# A Designed Minibinder for a DprA Winged Helix Domain

## The target surface and the starting sequence

The binder covers a largely greasy patch on the DprA winged helix domain-containing protein from an Acidobacteriota bacterium. At its center lie target residues F63 and F67, bordered by L46, I50, F83 and L71, with charged and polar groups (D47, E70, Q77, K81) around them. All structures and outcomes reported here were computed by modelling the complex and judging its interface; none was measured.

Target sequence: MRLALTPETGAESPGAQTASLFQEPSLSPHEKKIYKVLKADEAMHLDEIIEKLELELSSSEIFAAMFELELAGKVKQRPGKNFVRSFSLTCF

The starting binder has 67 residues and forms two helices joined by a loop.

Starting binder sequence: SSSRRSRRERRDAIWQIYQRTKAEVYAEIREILAEARRGRRSAEEVMKAIKEIVRRFVARIEAVARS

This is the structural model for those sequences.
């Protein structure tokens, strides 16, 4: 049973609210690769992410998976093309 | 054969579309969530609509990368 959605927590994007709608049991293979490349507590620039994965994933595959990770609440965009893992936010 | 400069230019173009389209998608999702808050859409209908928007976004990114 779902409670009413509340966008009031200072979130400018709907990412946190859509995370509950996209709570799929597993990440795709592409999403897993991106998530493993990201640092646990430090933002990584997009160019570094692409460089680390260029032999396995195309740029379009990276962007698509990154977007889905953002909607799932697993990744957050920081200013200047930087991305960081969203750690321990939804788990105890 | 593609050069390093050509790959960088394609990546920058995809990045610009990604940023612009993401803002548009977020605006659409906010409207869908507002309709749900007003009782016009069920949670199931919201999920279906958002999944369709995401699919369109992915297809657009793939089309740019392949052109």
């Amino acid at each position: 049973m779902r409670l009413a959605l509340t966008p009031e927590t200072g979130a400018e994007s709907p990412g946190a609210q859509t995370a509950s709608l996209f709570q799929e049991p597993s990440l795709s293979p592409h999403e897993k690769k991106i998530y493993k490349v990201l640092k646990a507590d430090e933002a990584m620039h997009l160019d570094e992410i692409i460089e680390k994965l260029e032999l396995e994933l195309s740029s379009s595959e990276i962007f698509a998976a990154m977007f889905e990770l953002e909607l799932a609440g697993k990744v957050k965009q920081r200013p200047g093309k930087n991305f960081v893992r969203s750690f321990s936010l939804t788990c105890f | 054969s593609s050069s390093r400069r050509s790959r960088r230019e394609r990546r920058d173009a995809i990045w610009q579309i990604y940023q612009r389209t993401k803002a548009e998608v977020y605006a659409e999702i906010r409207e869908i969530l507002a309709e749900a808050r007003r009782g016009r859409r069920s949670a199931e209908e919201v999920m279906k609509a958002i999944k369709e928007i995401v699919r369109r976004f992915v297809a657009r990114i793939e089309a740019v990368a392949r052109s």

In the starting model, binder helix 1 supplied most contacts. I14, W15 and Y18 packed against F63, R11 paired with D47, and K22 paired with E70. Helix 2 added V54 and F57 against F67, V58 against A64, and I61 against S60. Each design below was compared with the parent sequence, meaning the best design up to that point.

## S2→N + A36→G

The first design changed two loop residues of the starting sequence, S2 near the N-terminus and A36 between the helices. Neither touched the target. In silico, S2→N + A36→G should not alter affinity for the target, and the parent sequence was kept. N2 and G36 also made no lasting contact. Small shifts occurred elsewhere, with L33 reaching F92 while Y26 and I29 left P14. The likely reason for the flat result is that both sites lie off the interface.

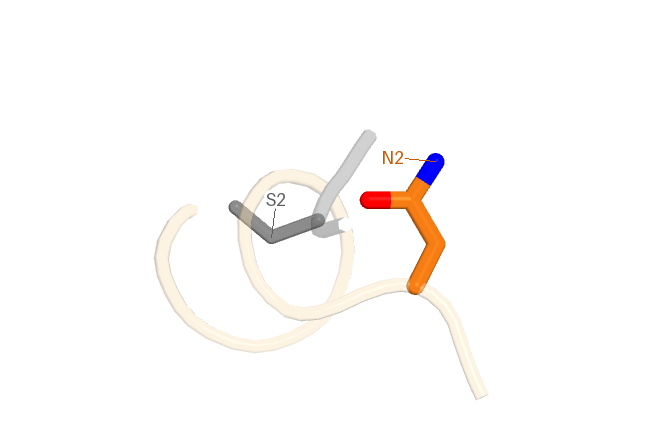
Close-up of S2→N, with the old side chain in gray and the new one in orange; no target residue (blue) is close enough to be drawn. These views use one predicted model apiece and draw its polar contacts as dashes; the discussion ignores those that don't recur across predictions.

## I29→V

I29, late in helix 1, packed on the target's P14. Once I29→V was introduced, the binder was predicted to become neither a tighter nor a weaker binder, so the parent sequence stood. V29 lost P14 and came only marginally near F92, and I50 in helix 2 let go of F22. The shorter side chain probably cost little because this contact was peripheral.

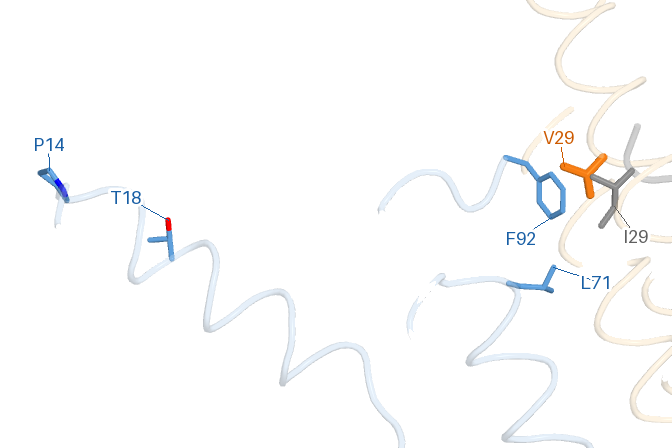
Close-up of I29→V with target residues P14, T18, L71 and F92.

## V54→M

V54 in helix 2 packed on F67 and E68 of the target. It would seem from the models that V54→M left affinity for the target where it was, and the parent sequence was retained. M54 kept both contacts and added L71, while Y26 lost S13 and P14 and I29 lost P14. The longer, flexible side chain probably gained surface here that was offset by losses at the edge.

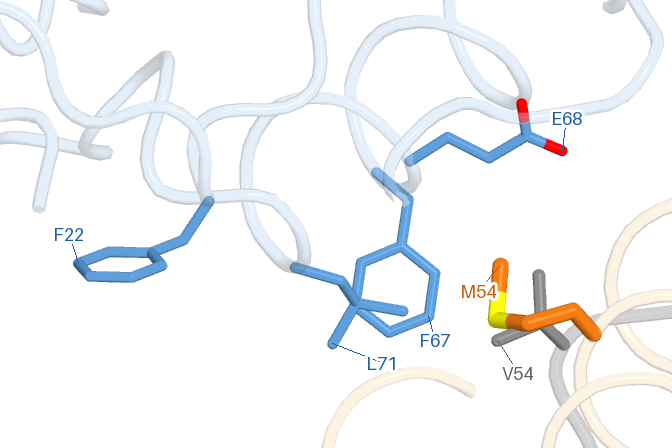
Close-up of V54→M with target residues F22, F67, E68 and L71.

## Y18→N

Y18 sat mid-helix 1, packing its ring on F63 and F67 and hydrogen-bonding to E70. Y18→N / the target: unfavorable, by prediction. The parent sequence was unchanged. The model gave no reliable placement for N18, so its new contacts cannot be read. Asparagine is small and polar and has no aromatic ring, which probably left the two phenylalanines poorly covered.

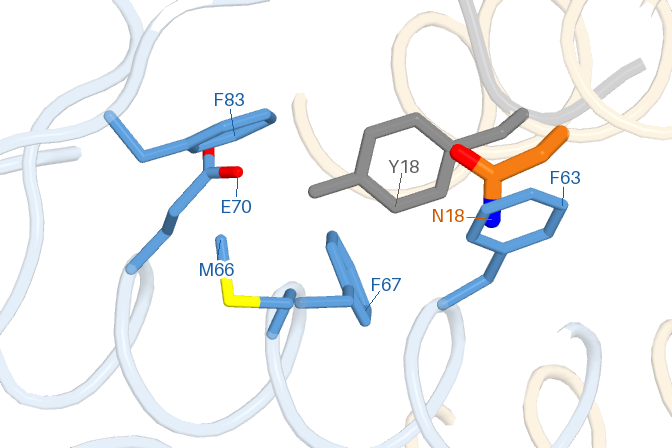
Close-up of Y18→N with target residues F63, M66, F67, E70 and F83.

## Y26→A + F57→W

This design paired a substitution in each helix. Y26 in helix 1 packed on S13, P14 and L71, and F57 in helix 2 packed on F67. Once the Y26→A + F57→W variant was adopted, the binder was predicted to bind the target more loosely, and it was not carried forward. Neither new residue was placed with confidence. Alanine removes a large ring and tryptophan adds bulk, so either could be responsible; the pair does not separate them.

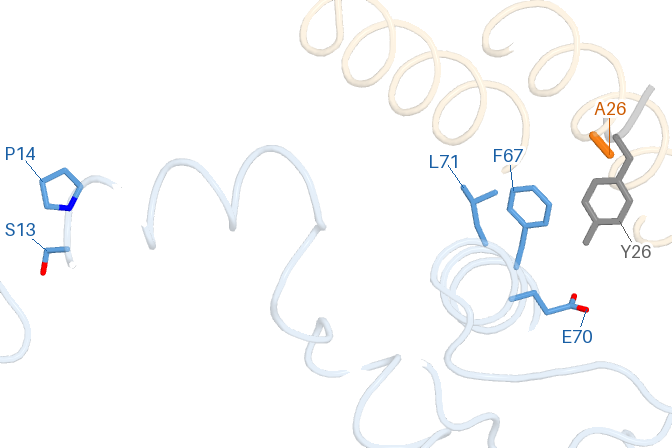
Close-up of Y26→A with target residues S13, P14, F67, E70 and L71.

## Y26→V

Here Y26, with its contacts to S13, P14 and L71, was substituted alone. For the Y26→V variant, we'd expect binding to be stronger than the parent sequence's, and it became the new parent. V26 itself held no stable contact with the target. The binder settled into a shifted pose in which Y18 also packed on M66 and F83 and hydrogen-bonded to the backbone of M66, while V25, I29 and L33 each lost a contact. Removing the bulky ring may have allowed this closer engagement by Y18.

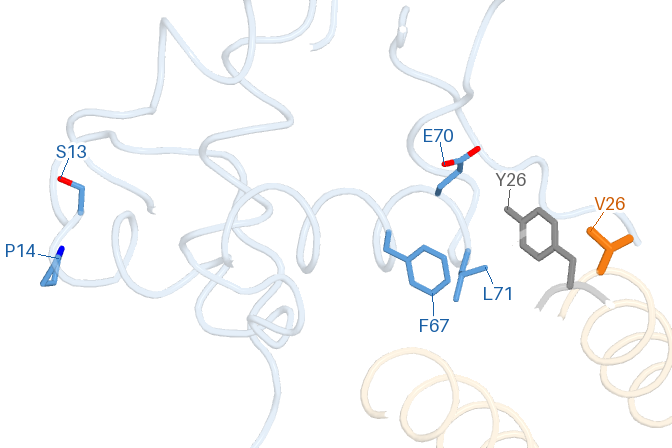
Close-up of Y26→V with target residues S13, P14, F67, E70 and L71.

## I14→V

I14 in helix 1 packed on F63. In silico, I14→V should lower affinity for the target, and by a large margin; the Y26→V parent remained. V14 still met F63, but R11 lost its packing there and Y18 lost M66, including the backbone hydrogen bond. Valine is shorter than isoleucine, which probably left the surface around F63 less well filled.

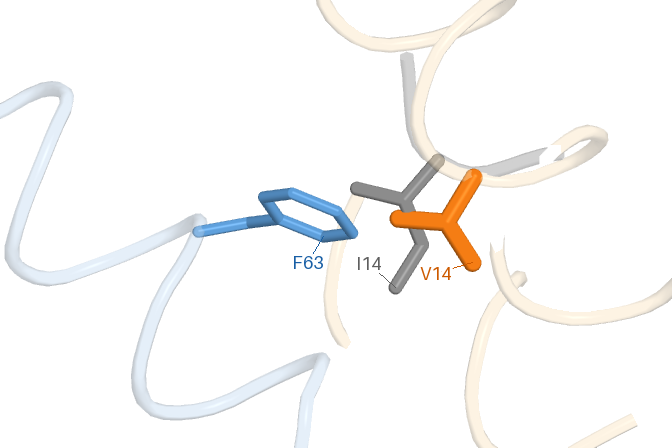
Close-up of I14→V with target residue F63, the old binder laid onto the new pose.

## Y18→Q

In the current parent, Y18 packed on F63, M66, F67 and F83 and hydrogen-bonded to E70 and the M66 backbone. Once Y18→Q was introduced, the binder was predicted to become a much weaker binder, and the parent sequence was kept. Q18 had no dependable position in the model. Glutamine can hydrogen-bond, but it lacks the aromatic surface that tyrosine laid against this greasy cluster, a plausible cause of the drop.

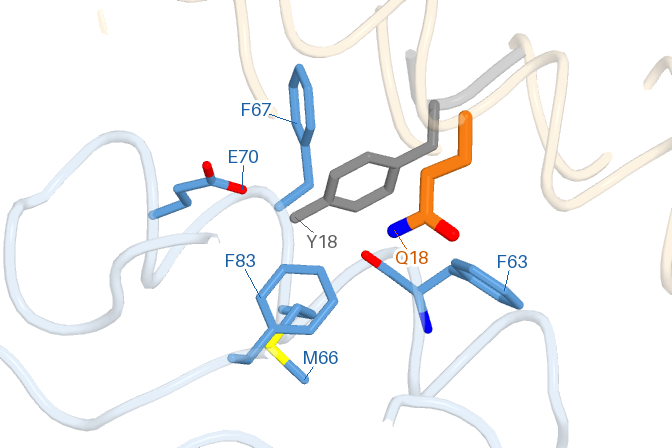
Close-up of Y18→Q with target residues F63, M66, F67, E70 and F83, the variant laid onto the earlier design's pose.

## V54→F

V54 still packed on F67 and E68. It would seem that V54→F left predicted affinity for the target much lower, so the parent sequence stood. The pose shifted: F54 kept E68 and reached L71 but gave up F67, and Y18 lost its contacts with M66 and F83. A rigid aromatic ring was probably too bulky for this position.

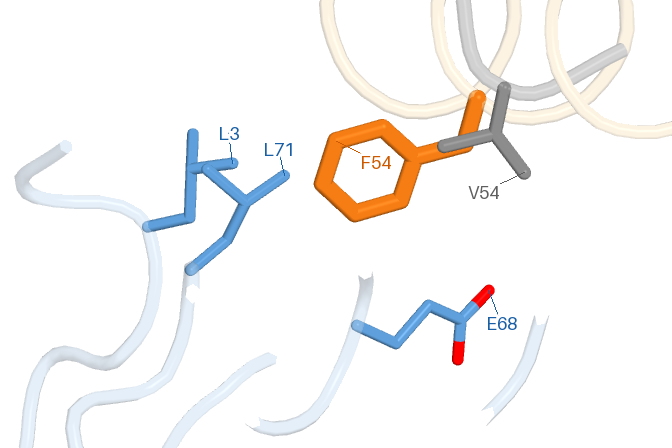
Close-up of V54→F with target residues L3, E68 and L71, the old binder laid onto the new pose.

## K22→R + K51→P

K22 in helix 1 formed a salt bridge with E70, hydrogen-bonded to Q77 and packed on F67. K51 in helix 2 formed a salt bridge with E68. K22→R + K51→P / the target: unfavorable, by prediction, and the parent sequence was retained. R22 kept the E70 bridge but not the Q77 hydrogen bond, and P51 made no durable contact. Losing K51's charge and placing proline, a poor fit within a helix, may have hurt, though the arginine's share is unknown.

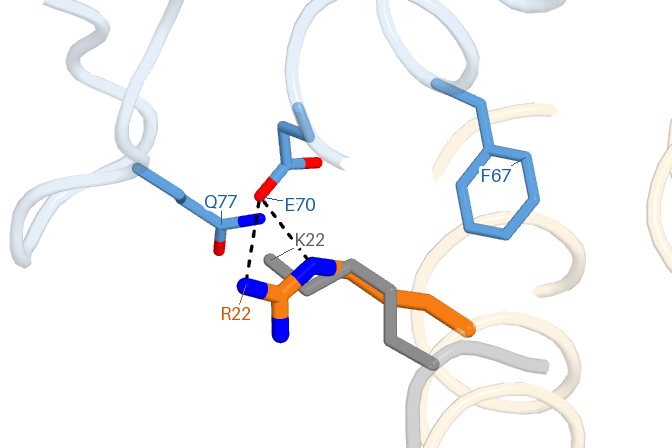
Close-up of K22→R with target residues F67, E70 and Q77.

## L33→K + V54→L

L33, near the end of helix 1, no longer touched the target, while V54 packed on F67 and E68. Once the L33→K + V54→L variant was adopted, the binder was predicted to bind the target more tightly, and it became the new parent. K33 only grazed P14 and Q17. L54 kept F67 and dropped E68, while V25 also packed on F67 and Y18 gained a hydrogen bond to that residue's backbone. Leucine may suit the greasy surface at F67, but the benefit cannot be assigned to either substitution.

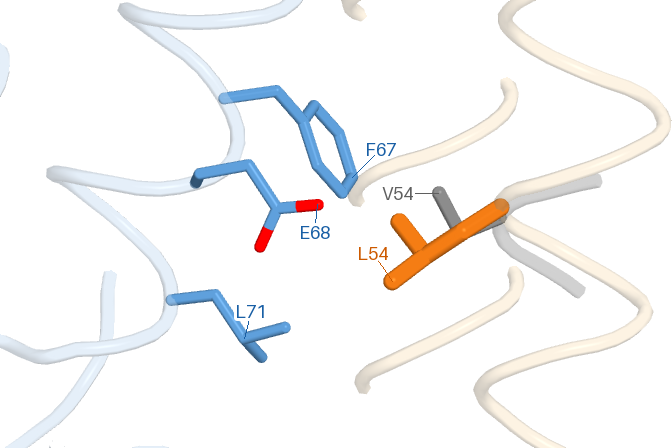
Close-up of V54→L with target residues F67, E68 and L71, the old binder laid onto the new pose.

## A65→E

A65, near the end of helix 2, made only slight contact with S60. For the A65→E variant, we'd expect binding to be on par with the parent sequence's, and it was not carried forward. E65 hydrogen-bonded to S60 and to the backbones of S59 and S60, but the salt bridge between binder D12 and target K81 disappeared. The new polar contacts were possibly offset by that loss.

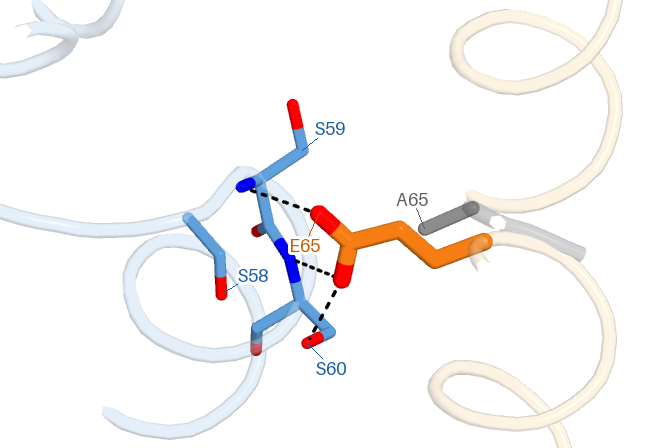
Close-up of A65→E with target residues S58, S59 and S60.

## I14→V in the L33→K + V54→L parent

The same substitution was then made in the newer parent, where I14 again packed on F63. In silico, I14→V should lower affinity for the target, again by a large margin, and the parent sequence stayed in place. V14 kept touching F63, yet R11 lost F63 and Y18 lost M66, even as K22, I29 and V58 gained packing. As before, the shorter side chain probably filled the space less well.

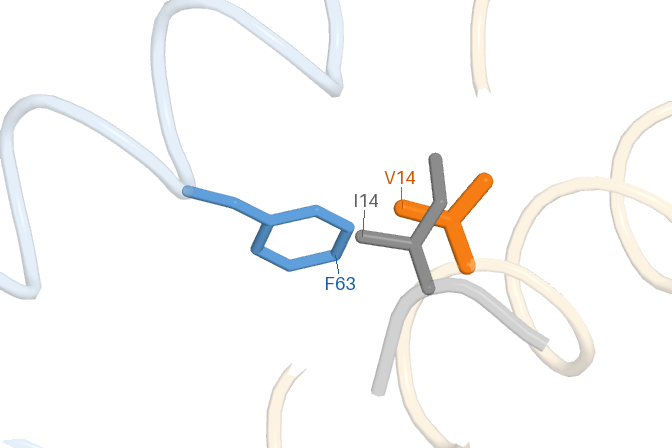
Close-up of I14→V in the newer parent, with target residue F63.

## I61→L

I61 in helix 2 packed on S60, F63 and A64. Once I61→L was introduced, the binder was predicted to become a much weaker binder, so the parent sequence was kept. L61 held F63 and A64 but lost S60, the pose shifted, and Y18 again parted from M66. Leucine matches isoleucine in size but branches at a different point, which suggests that shape matters here.

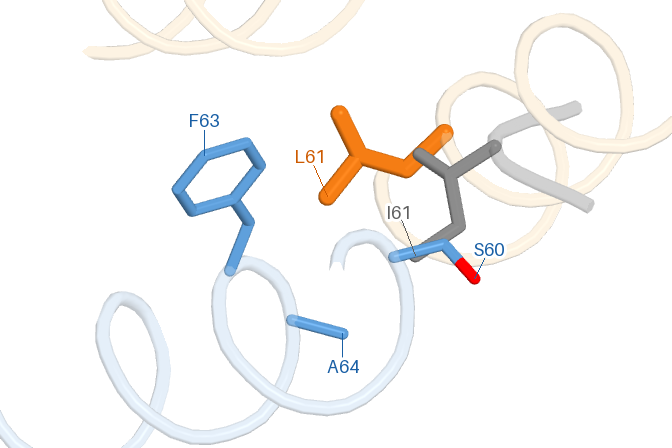
Close-up of I61→L with target residues S60, F63 and A64.

## R8→P + A65→V

R8, early in helix 1, had no target contact, and A65 had only its faint one with S60. It would seem that R8→P + A65→V left predicted affinity for the target far lower, and the parent sequence was unchanged. P8 touched nothing, V65 lost S60, and R11 lost its packing on F63. Proline may have disturbed helix 1, but the two substitutions were not tested apart.

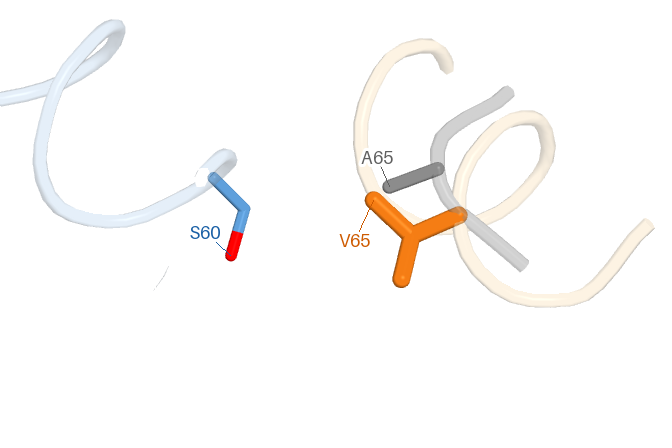
Close-up of A65→V with target residue S60.

## R40→G

R40 lay in the loop between the helices, away from the target. R40→G / the target: favorable, by prediction, and this design became the new parent. G40 made no contact either, so the contacts do not explain the gain. Glycine's flexibility might suit the loop, but that remains a guess.

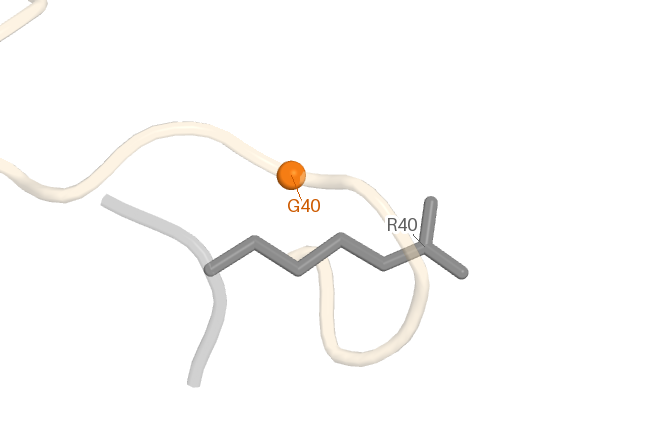
Close-up of R40→G, the old binder laid onto the new pose; no target residue is close enough to be drawn.

## K33→R

K33 made faint contact with Q17 and T18. Once the K33→R variant was adopted, the binder was predicted to bind the target as before, and the parent sequence was retained. R33 stayed near T18 only, and K22 gained packing on F67. Both side chains are long and positively charged, which fits the lack of change.

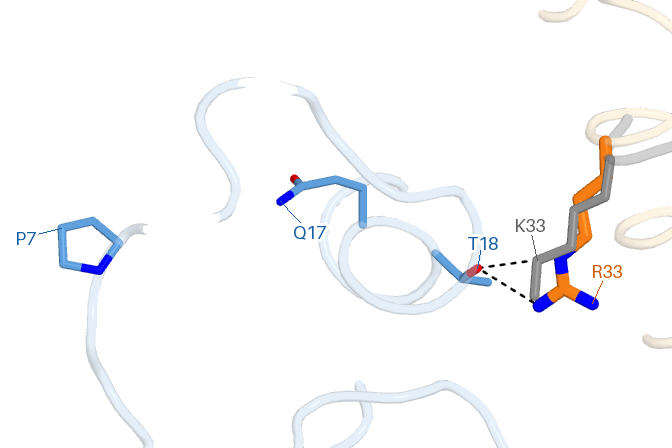
Close-up of K33→R with target residues P7, Q17 and T18.

## Q19→I + I61→F

Q19 in helix 1 lightly touched Q77, and I61 packed on S60, F63 and A64. For the Q19→I + I61→F variant, we'd expect binding to be far weaker than the parent sequence's, which therefore stood. I19 still brushed Q77, while F61 lost S60. In the shifted pose, Y18 lost its hydrogen bonds to the M66 and F67 backbones. The larger ring at position 61 may have fitted poorly, though Q19→I could have contributed.

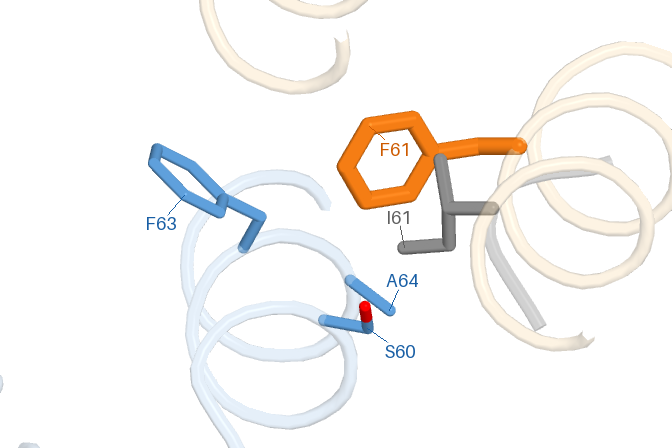
Close-up of I61→F with target residues S60, F63 and A64, the old binder laid onto the new pose.

## The best design

The best design overall was the R40→G variant, which carries Y26→V, L33→K, V54→L and R40→G. Its binding was predicted to be far stronger than that of the starting sequence.

Final binder sequence: SSSRRSRRERRDAIWQIYQRTKAEVVAEIREIKAEARRGGRSAEEVMKAIKEILRRFVARIEAVARS

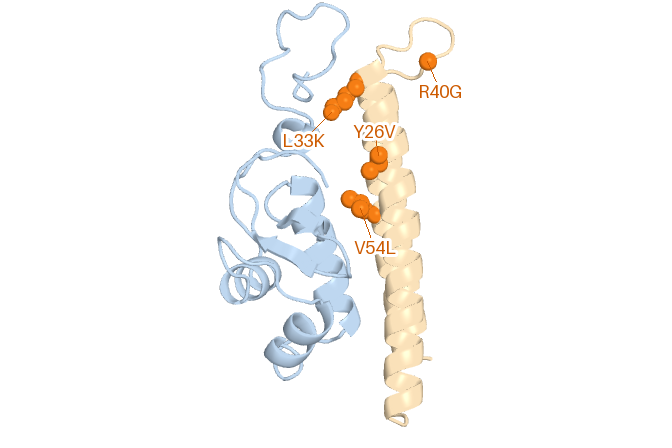
The whole final complex, with the target in pale blue, the binder in pale orange, and the side chains that differ from the start as orange spheres.

## What this target wants from a binder

The predictions favor a greasy, well-fitted core over F63 and F67, ringed by charged and polar contacts. Position 18 needs tyrosine's combination of aromatic ring and hydrogen-bonding group; asparagine and glutamine were both predicted to weaken binding. Position 14 favors isoleucine over the shorter valine, a result seen in two parents. Position 61 also favors isoleucine: leucine alone was predicted to be much worse, as was phenylalanine alongside Q19→I.

Position 54 favors a flexible, nonaromatic greasy side chain. Methionine matched valine, leucine was part of an improved pair, and phenylalanine was strongly disfavored. At position 26, valine was preferred to tyrosine even without touching the target; alanine was tried only together with F57→W, so its own effect is unknown.

At the rim, R11 and K22 pair with the acidic D47 and E70, so positive charge suits both places, although R11 was never varied and K22→R was tested only beside a proline. Position 33 accepts lysine or arginine equally. The predictions also advise caution with proline in either helix, since both designs containing one fared worse, each with a second substitution. Finally, R40→G shows that a loop residue with no target contact can still affect the predicted result.